An arginine on a helix of the target, a four-helix bundle copper-binding protein from an unclassified Bdellovibrio, forms salt bridges with the starting nanobody. Charged and nonpolar helix residues surround it, and a loop runs alongside. All structures and binding effects here are model predictions, and experiments might show something different.

Target sequence: MIPNPSQDSDTAKAIKACFSCSRTCLETLQYCLHQKVSKFTGKQLAILQFCADSCQTSAGMMMADISIHHQSCELTFELCTRCAEECERYQDDTVMSRCADECRRCADICRAMAGMTVQISGNGGREATKPARP

Starting nanobody: EVQLLESGGGLVQPGGSLRLSCAASGRTIRDYAMAWFRQAPGKERELVSEIFYSGYIIYADSVKGRFTISRDNSKNTLYLQMNSLKPEDTAVYYCNAERYGYGRWSDYWGQGTLVTVSS

The predicted pose of the binder on its target:
Amino acid sequence: MIPNPSQDSDTAKAIKACFSCSRTCLETLQYCLHQKVSKFTGKQLAILQFCADSCQTSAGMMMADISIHHQSCELTFELCTRCAEECERYQDDTVMSRCADECRRCADICRAMAGMTVQISGNGGREATKPARP
Amino acid sequence: EVQLLESGGGLVQPGGSLRLSCAASGRTIRDYAMAWFRQAPGKERELVSEIFYSGYIIYADSVKGRFTISRDNSKNTLYLQMNSLKPEDTAVYYCNAERYGYGRWSDYWGQGTLVTVSS
């Protein structure tokens, strides 16, 4: 039997989400750069680029079944979360809102692929100090 | 601050069903990743299922096809429908609400509800 080129169903969804998010971040970056009156900071533009780069790296690692893809997904989760937070500052801008939604979806999936969850110690409403790993 | 209260646990025969509820107060659950964990006697607490902020869902392999996680944002309640229960599903089940933002994790746990699957 010829193996499915994607790993399992969850991994295939993660790869697709990462590529979709990368594309959206790059399109959003171009949208931001073409505004006549700049309302975006250099840091906001940089996070869009780095989020896109990280998504591509994580997707590639998952496709290759490289053992360190859990670690790359942790970074992608962080960058997608920060990218979403920056885009959400522009609530009335539908381009920015769409980017935020894509980044939130990608962050959720990367978190799942990285096995990130709260430490089992049960902090009882306090901040977690380290994500749990599978 | 989010407060979580589980209910719906009890004694059930193998093959039976139970529905767990986790009522949240203080904040809306729509802003959190919501999860069920369980802890069997003498074992470490383990993830059963999680529904993320975006609606993405994962299940532990041992419960796939038998358990269904869901949430009702209007009632601020998380559910776990457990079908085809087996003795190895016996555990205290905990509700968890979790959020990451601005470099920090925040999480809240319920007190747990006991599920016993026995003849």

Numbering is sequential along each chain, not an antibody scheme. Every change is made in the binder, and each mutant is built from and compared with the incumbent, the best design so far.

What does G103H+D107N do in CDR3? The pair is predicted to be advantageous and is carried forward. Binder G103 has no steady contact, whereas H103 hydrogen-bonds through its backbone to target E85. At binder position 107, the neutral amide gives up the aspartate's packing on target V118. The pose also shifts, and neither change can be credited alone.

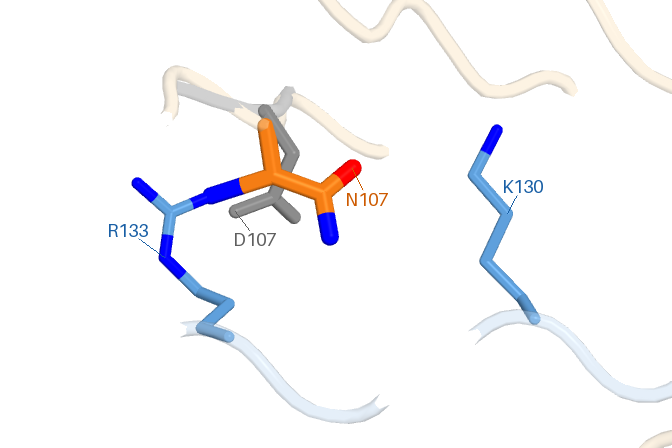
D107N near target K130 and R133, with the old binder laid onto the new pose, the old side chain gray, the new one orange and target residues blue. The close-ups each come from a single predicted structure, whose polar contacts are dashed; the text follows the consensus of the predictions, so the two can differ.

How does S54M fare in CDR2? It is a poorer predicted binder and is set aside. Methionine reaches target D101 and R104 and keeps the backbone hydrogen bond to D108. However, the pose shifts, and the serine's backbone bond to target R105 disappears, along with its side-chain bond and packing at D108. Those losses may outweigh the extra reach in this design.

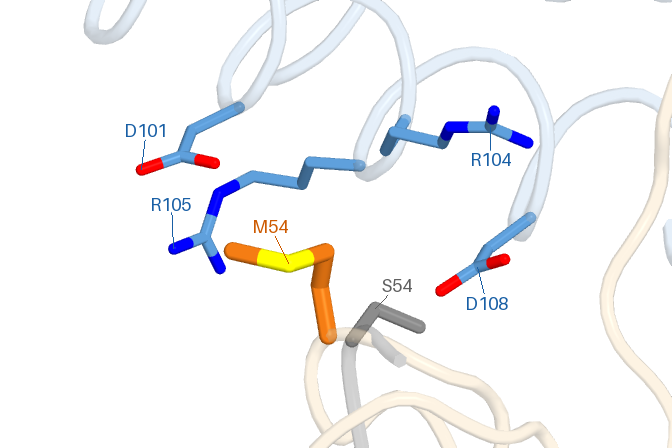
S54M with target D101, R104, R105 and D108.

What about D31P+E98L, in CDR1 and CDR3? This mutant is a far better predicted binder and becomes the incumbent. Binder position 31 makes no steady contact as either residue. Position 98 trades a salt bridge with target R111 for packing on V118 in the loop, and the pose shifts. Leucine plausibly suits that nonpolar neighbor, though this pair cannot separate its effect from the proline's.

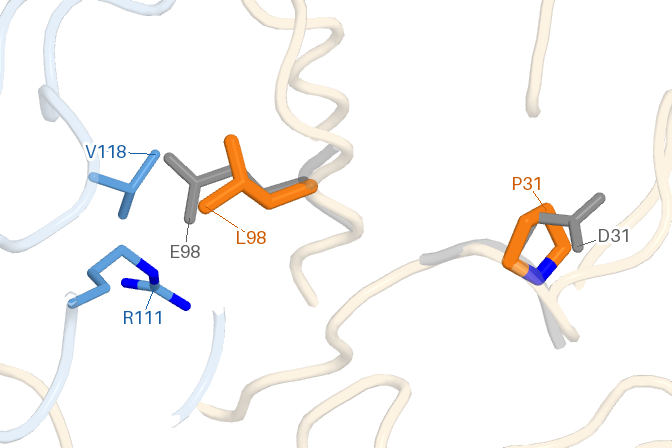
E98L and D31P with target R111 and V118, the old binder laid onto the new pose.

How does F52Y+G101R compare? It is predicted to be damaging, so the incumbent stays. In CDR2, tyrosine keeps the phenylalanine's packing on target D108 and R111 and adds A112. In CDR3, arginine only grazes target E85, much as glycine does, and forms no salt bridge. As the pose shifts, binder Y53 loses hydrogen bonds to target D101 and D108, a possible cost that belongs to the pair.

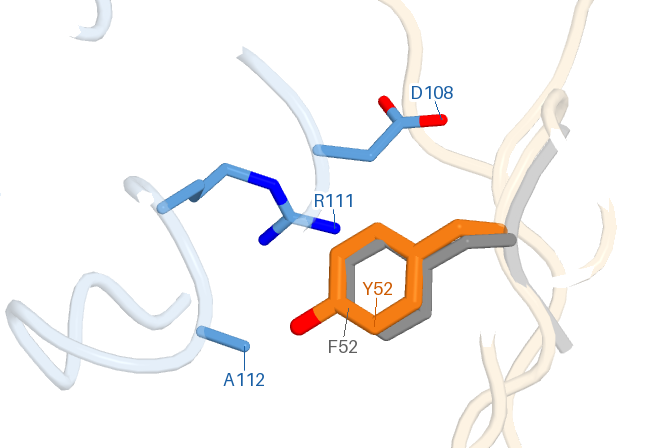
F52Y with target D108, R111 and A112.

What happens with L98I? The result is a poorer predicted binder, and leucine is retained. Both isomers pack on target V118, but with isoleucine, binder Y100 loses contacts with target A107 and D108, and binder Y56 leaves target K13. Branching closer to the backbone may subtly reposition CDR3, suggesting that shape matters here as well as hydrophobicity.

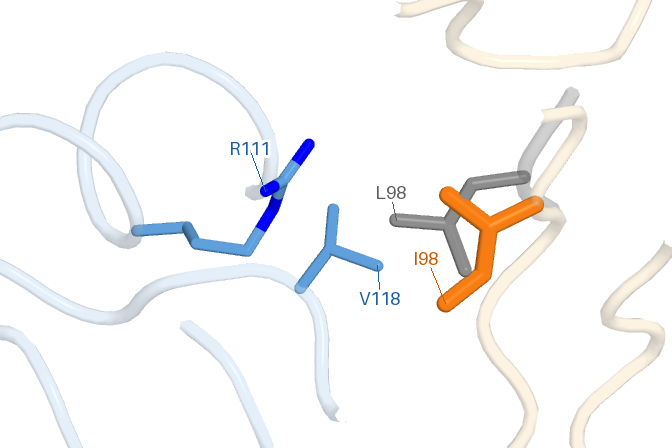
L98I with target R111 and V118.

And G101S? This change is predicted to be advantageous and joins the incumbent. Glycine merely brushes target T81 and E85, while serine hydrogen-bonds to E85. In the shifted pose, binder Y100 gains a hydrogen bond to target E78, although binder Y53 loses its bond to target D101 and binder S54 its backbone bond to target R105. A small hydroxyl seems well matched to the nearby carboxylate.

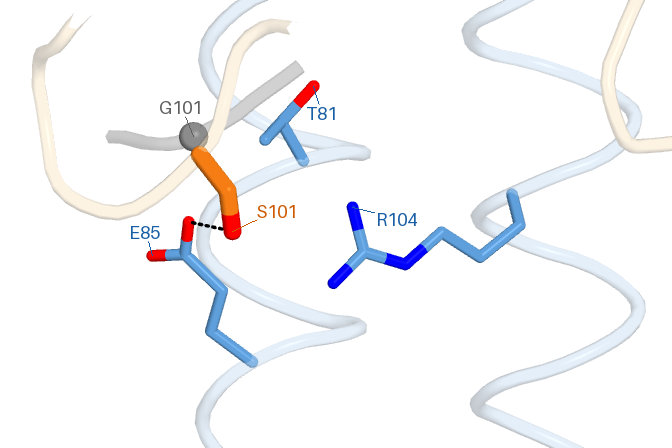
G101S with target T81, E85 and R104.

What follows from F52G+S54F in CDR2? The pair is predicted to be severely damaging and is dropped. Binder F52 covers target D108, R111 and A112, whereas glycine hardly reaches D108. The new ring at 54 packs on target D101 and R105 but lacks the serine's hydrogen bonds to D108, and the pose moves. A ring there apparently cannot replace what the two original residues supply.

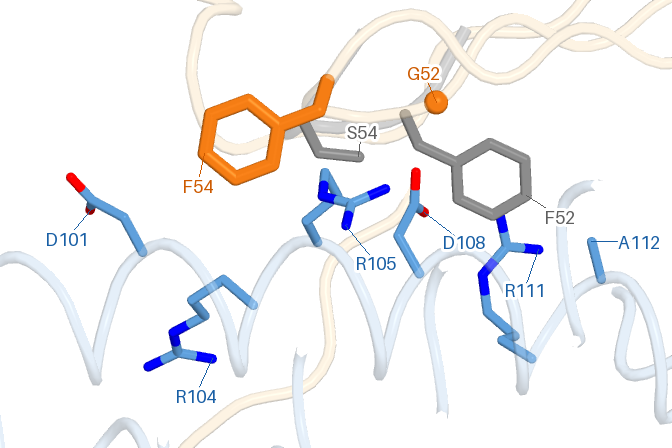
S54F and F52G with target D101, R104, R105, D108, R111 and A112.

How does W105V fare in CDR3? It is a far poorer predicted binder, so tryptophan stays. The indole spans target F77 and R111 on the helices and M116, T129, K130 and P131 in the loop. Valine only skims target E127, and in the altered pose binder Y100 loses target E78 and T81. The broad ring probably anchors CDR3 across a gap that valine cannot fill.

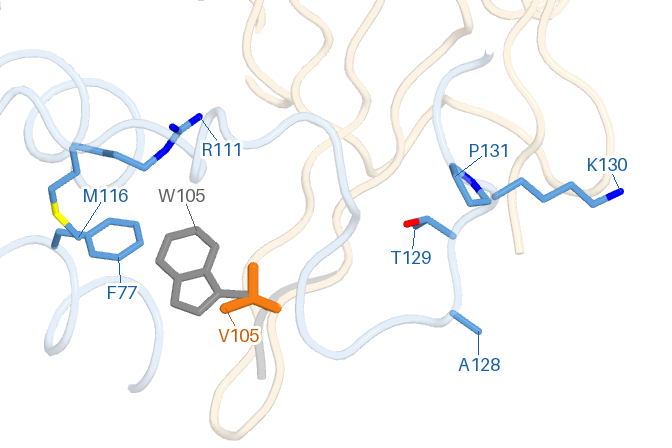
W105V with target F77, R111, M116, A128, T129, K130 and P131.

What does S54D+L98E do? It is predicted to be highly damaging and is discarded. The mutant cannot be placed reliably on the target, so its contacts are unknown. In the incumbent, binder S54 bonds to target D108 and binder L98 rests on target V118. Putting carboxylates beside an acid and a nonpolar residue could be unfavorable at either position.

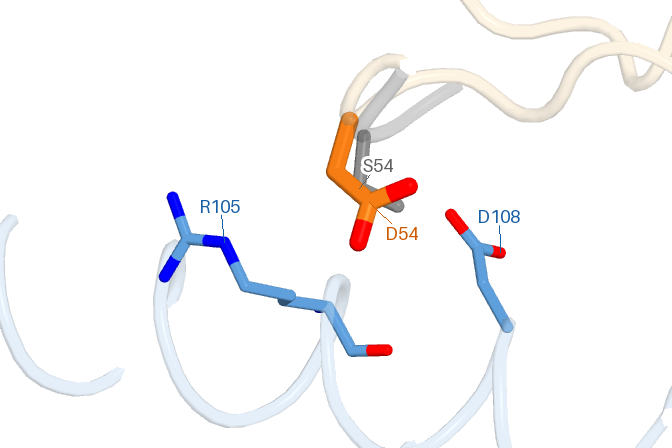
S54D with target R105 and D108, the mutant laid onto the incumbent's pose.

What about S54L+N107F? This is a much poorer predicted binder, and neither change is kept. Phenylalanine extends the asparagine's packing on target V118 and A128 to R126, E127 and T129. Leucine still touches target R105 but forfeits both the backbone and side-chain hydrogen bonds to D108. That loss may be responsible, or the ring may suit the loop poorly despite touching more of it.

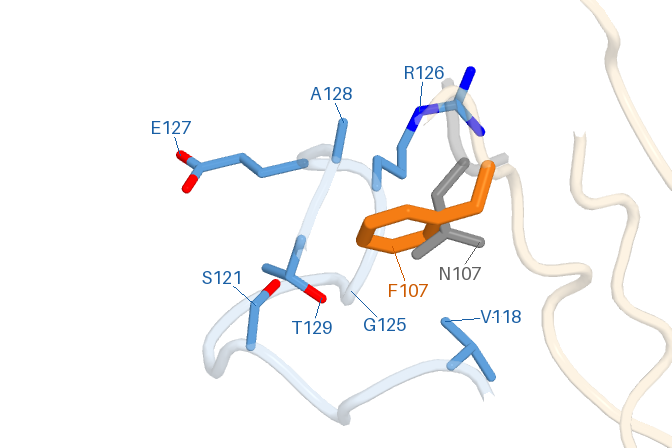
N107F with target V118, S121, G125, R126, E127, A128 and T129.

How does L98E+H103G compare? Together these reversions are predicted to be very damaging, leaving the incumbent in place. Glutamate forms a salt bridge with target R111 and still touches V118. Glycine removes the hydrogen bond and packing that binder H103 now makes with target R82, and the pose shifts. The salt bridge does not rescue the pair, but the blame cannot be divided from this mutant alone.

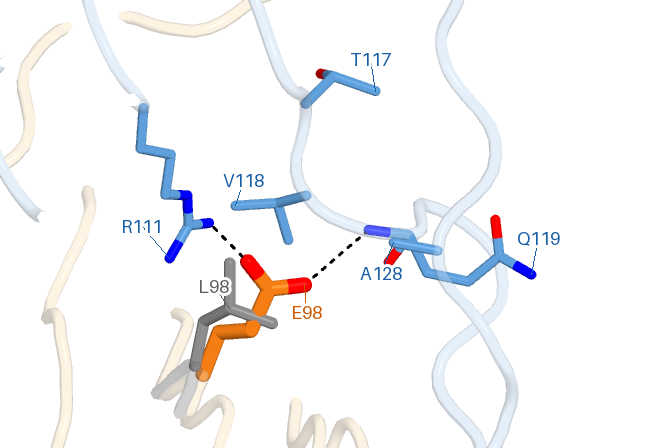
L98E with target R111, T117, V118, Q119 and A128.

What happens with F52I+Y56L in CDR2? The mutant is a far poorer predicted binder and is not kept. No dependable pose emerges to explain why. In the incumbent, binder F52 lies on target D108, R111 and A112, and binder Y56 on target I109 and A112. Flat rings may cover this helix in a way that branched aliphatic chains cannot.

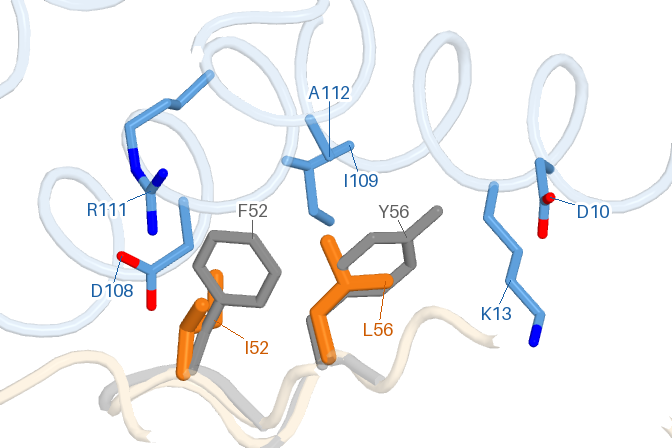
F52I and Y56L with target D10, K13, D108, I109, R111 and A112, the mutant laid onto the incumbent's pose.

And L98F+Y100F in CDR3? The predicted damage is large, and the incumbent stands. Binder F98 keeps the contact with target V118 and adds R111, while binder W105 loses its own contact with that arginine. Binder F100 still packs on target F77, E78 and T81, but has no hydroxyl to bond with E78. Crowding at 98, the missing bond, or both could be responsible.

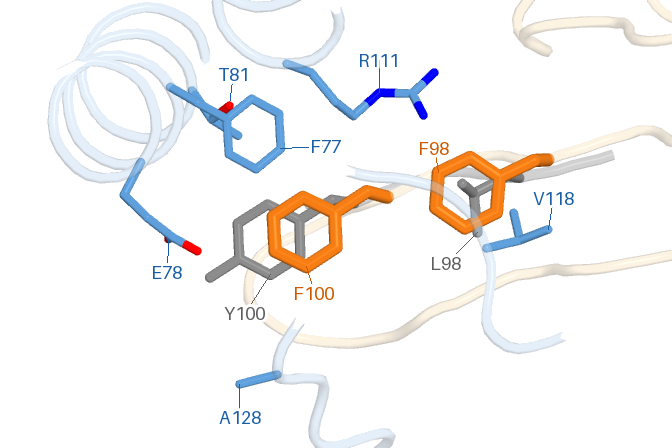
Y100F and L98F with target F77, E78, T81, R111, V118 and A128.

What does Y102F do in CDR3? It is predicted to be tolerated, performing about the same, so the incumbent keeps its tyrosine. Either ring packs on target E85, and the hydrogen bond to E85 comes from the binder's backbone. The hydroxyl therefore appears dispensable here.

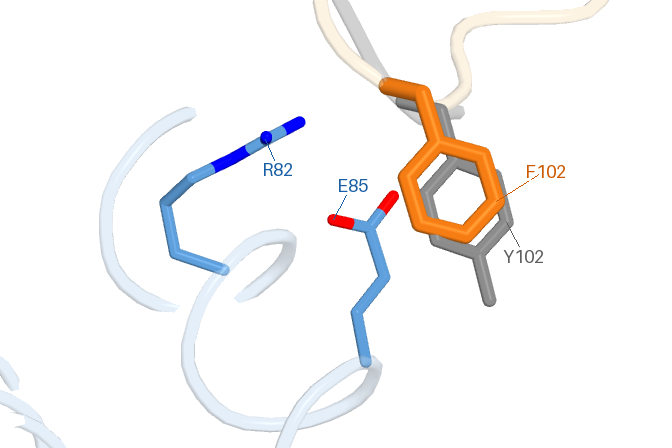
Y102F with target R82 and E85.

How does L98E fare alone? It is a far poorer predicted binder and is rejected. Glutamate keeps the packing on target V118 and adds a salt bridge with R111, so the contacts alone do not explain the drop. One inference is that shielding a carboxylate from water beside V118 costs more than the bridge repays, especially as binder E50 can already pair with R111. This isolated reversion suggests that leucine contributes much of the predicted gain from D31P+E98L.

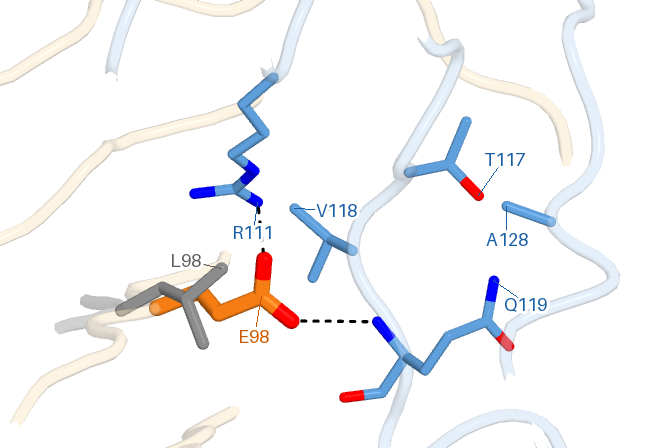
L98E with target R111, T117, V118, Q119 and A128.

What does S54M do in the present incumbent? Here it is predicted to be advantageous and is carried forward. Methionine gives up the serine's side-chain bond to target D108 but keeps the backbone bond and packs on D101, R104, R105 and D108. Binder Y56 also gains a hydrogen bond to target D10. Unlike in the earlier S54M mutant, the pose holds and there is no backbone bond to R105 left to lose. The intervening D31P, E98L and G101S may explain the opposite outcome.

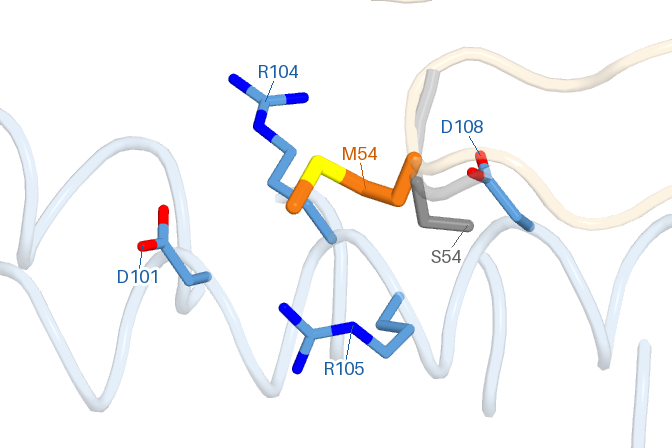
S54M with target D101, R104, R105 and D108.

What about Y100R? The mutant is a poorer predicted binder, so tyrosine remains. Arginine forms a salt bridge with target E78 and still touches F77, but loses the ring's packing on E78 and T81. Binder S101 also loses its hydrogen bond to target E85, and binder Y102 its packing there. The ring may support this stretch of CDR3 better than a flexible charged chain does.

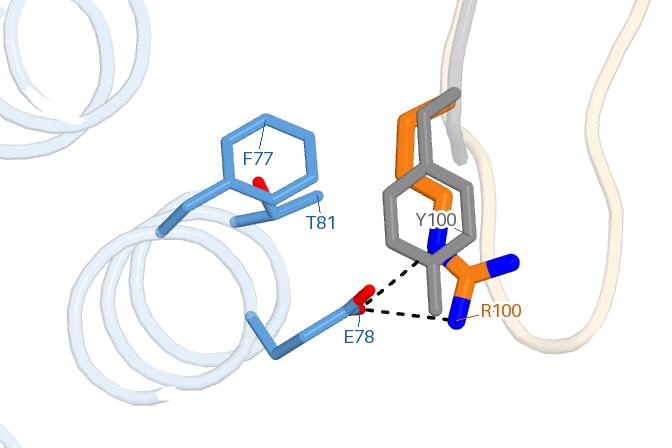
Y100R with target F77, E78 and T81.

The best design overall carries D31P+S54M+E98L+G101S+G103H+D107N. It is a far better predicted binder than the starting nanobody, and its interface is modelled with confidence.

Final nanobody: EVQLLESGGGLVQPGGSLRLSCAASGRTIRPYAMAWFRQAPGKERELVSEIFYMGYIIYADSVKGRFTISRDNSKNTLYLQMNSLKPEDTAVYYCNALRYSYHRWSNYWGQGTLVTVSS

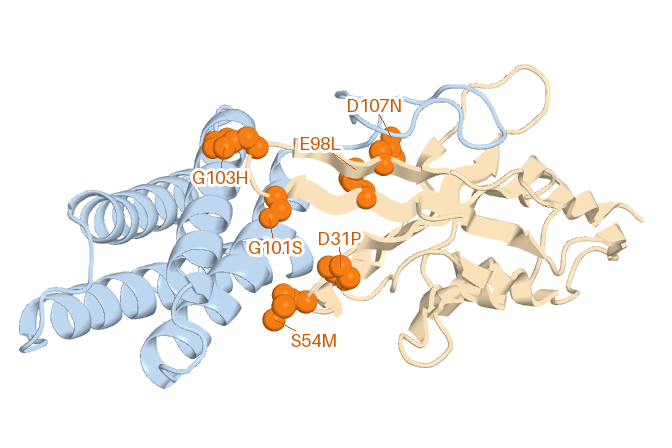
The whole final complex, with the target pale blue, the binder pale orange and side chains that differ from the start as orange spheres.

For this target, the predictions favor a broad tryptophan at binder 105, bridging target F77, R111 and the loop, and leucine at binder 98 against target V118. Along the acidic helix, they favor tyrosine at binder 100 on target F77, E78 and T81, and serine at 101 bonding to target E85. Either tyrosine or phenylalanine serves at binder 102, while H103, never tested alone, rests on target R82.

In CDR2, the favored design keeps E50 paired with target R111, aromatic rings at 52 and 56 over target D108 to A112, and backbone hydrogen bonds from 53 and 54 to target D108. Methionine at 54 helps in the later background only. The predictions argue against shrinking binder 105, placing glutamate or isoleucine at 98, or placing arginine at 100. With less certainty, since the changes come in pairs, they also disfavor removing the rings at 52 and 56 or losing the backbone bond from 54. A new salt bridge or a wider contact patch does not by itself make a better predicted binder.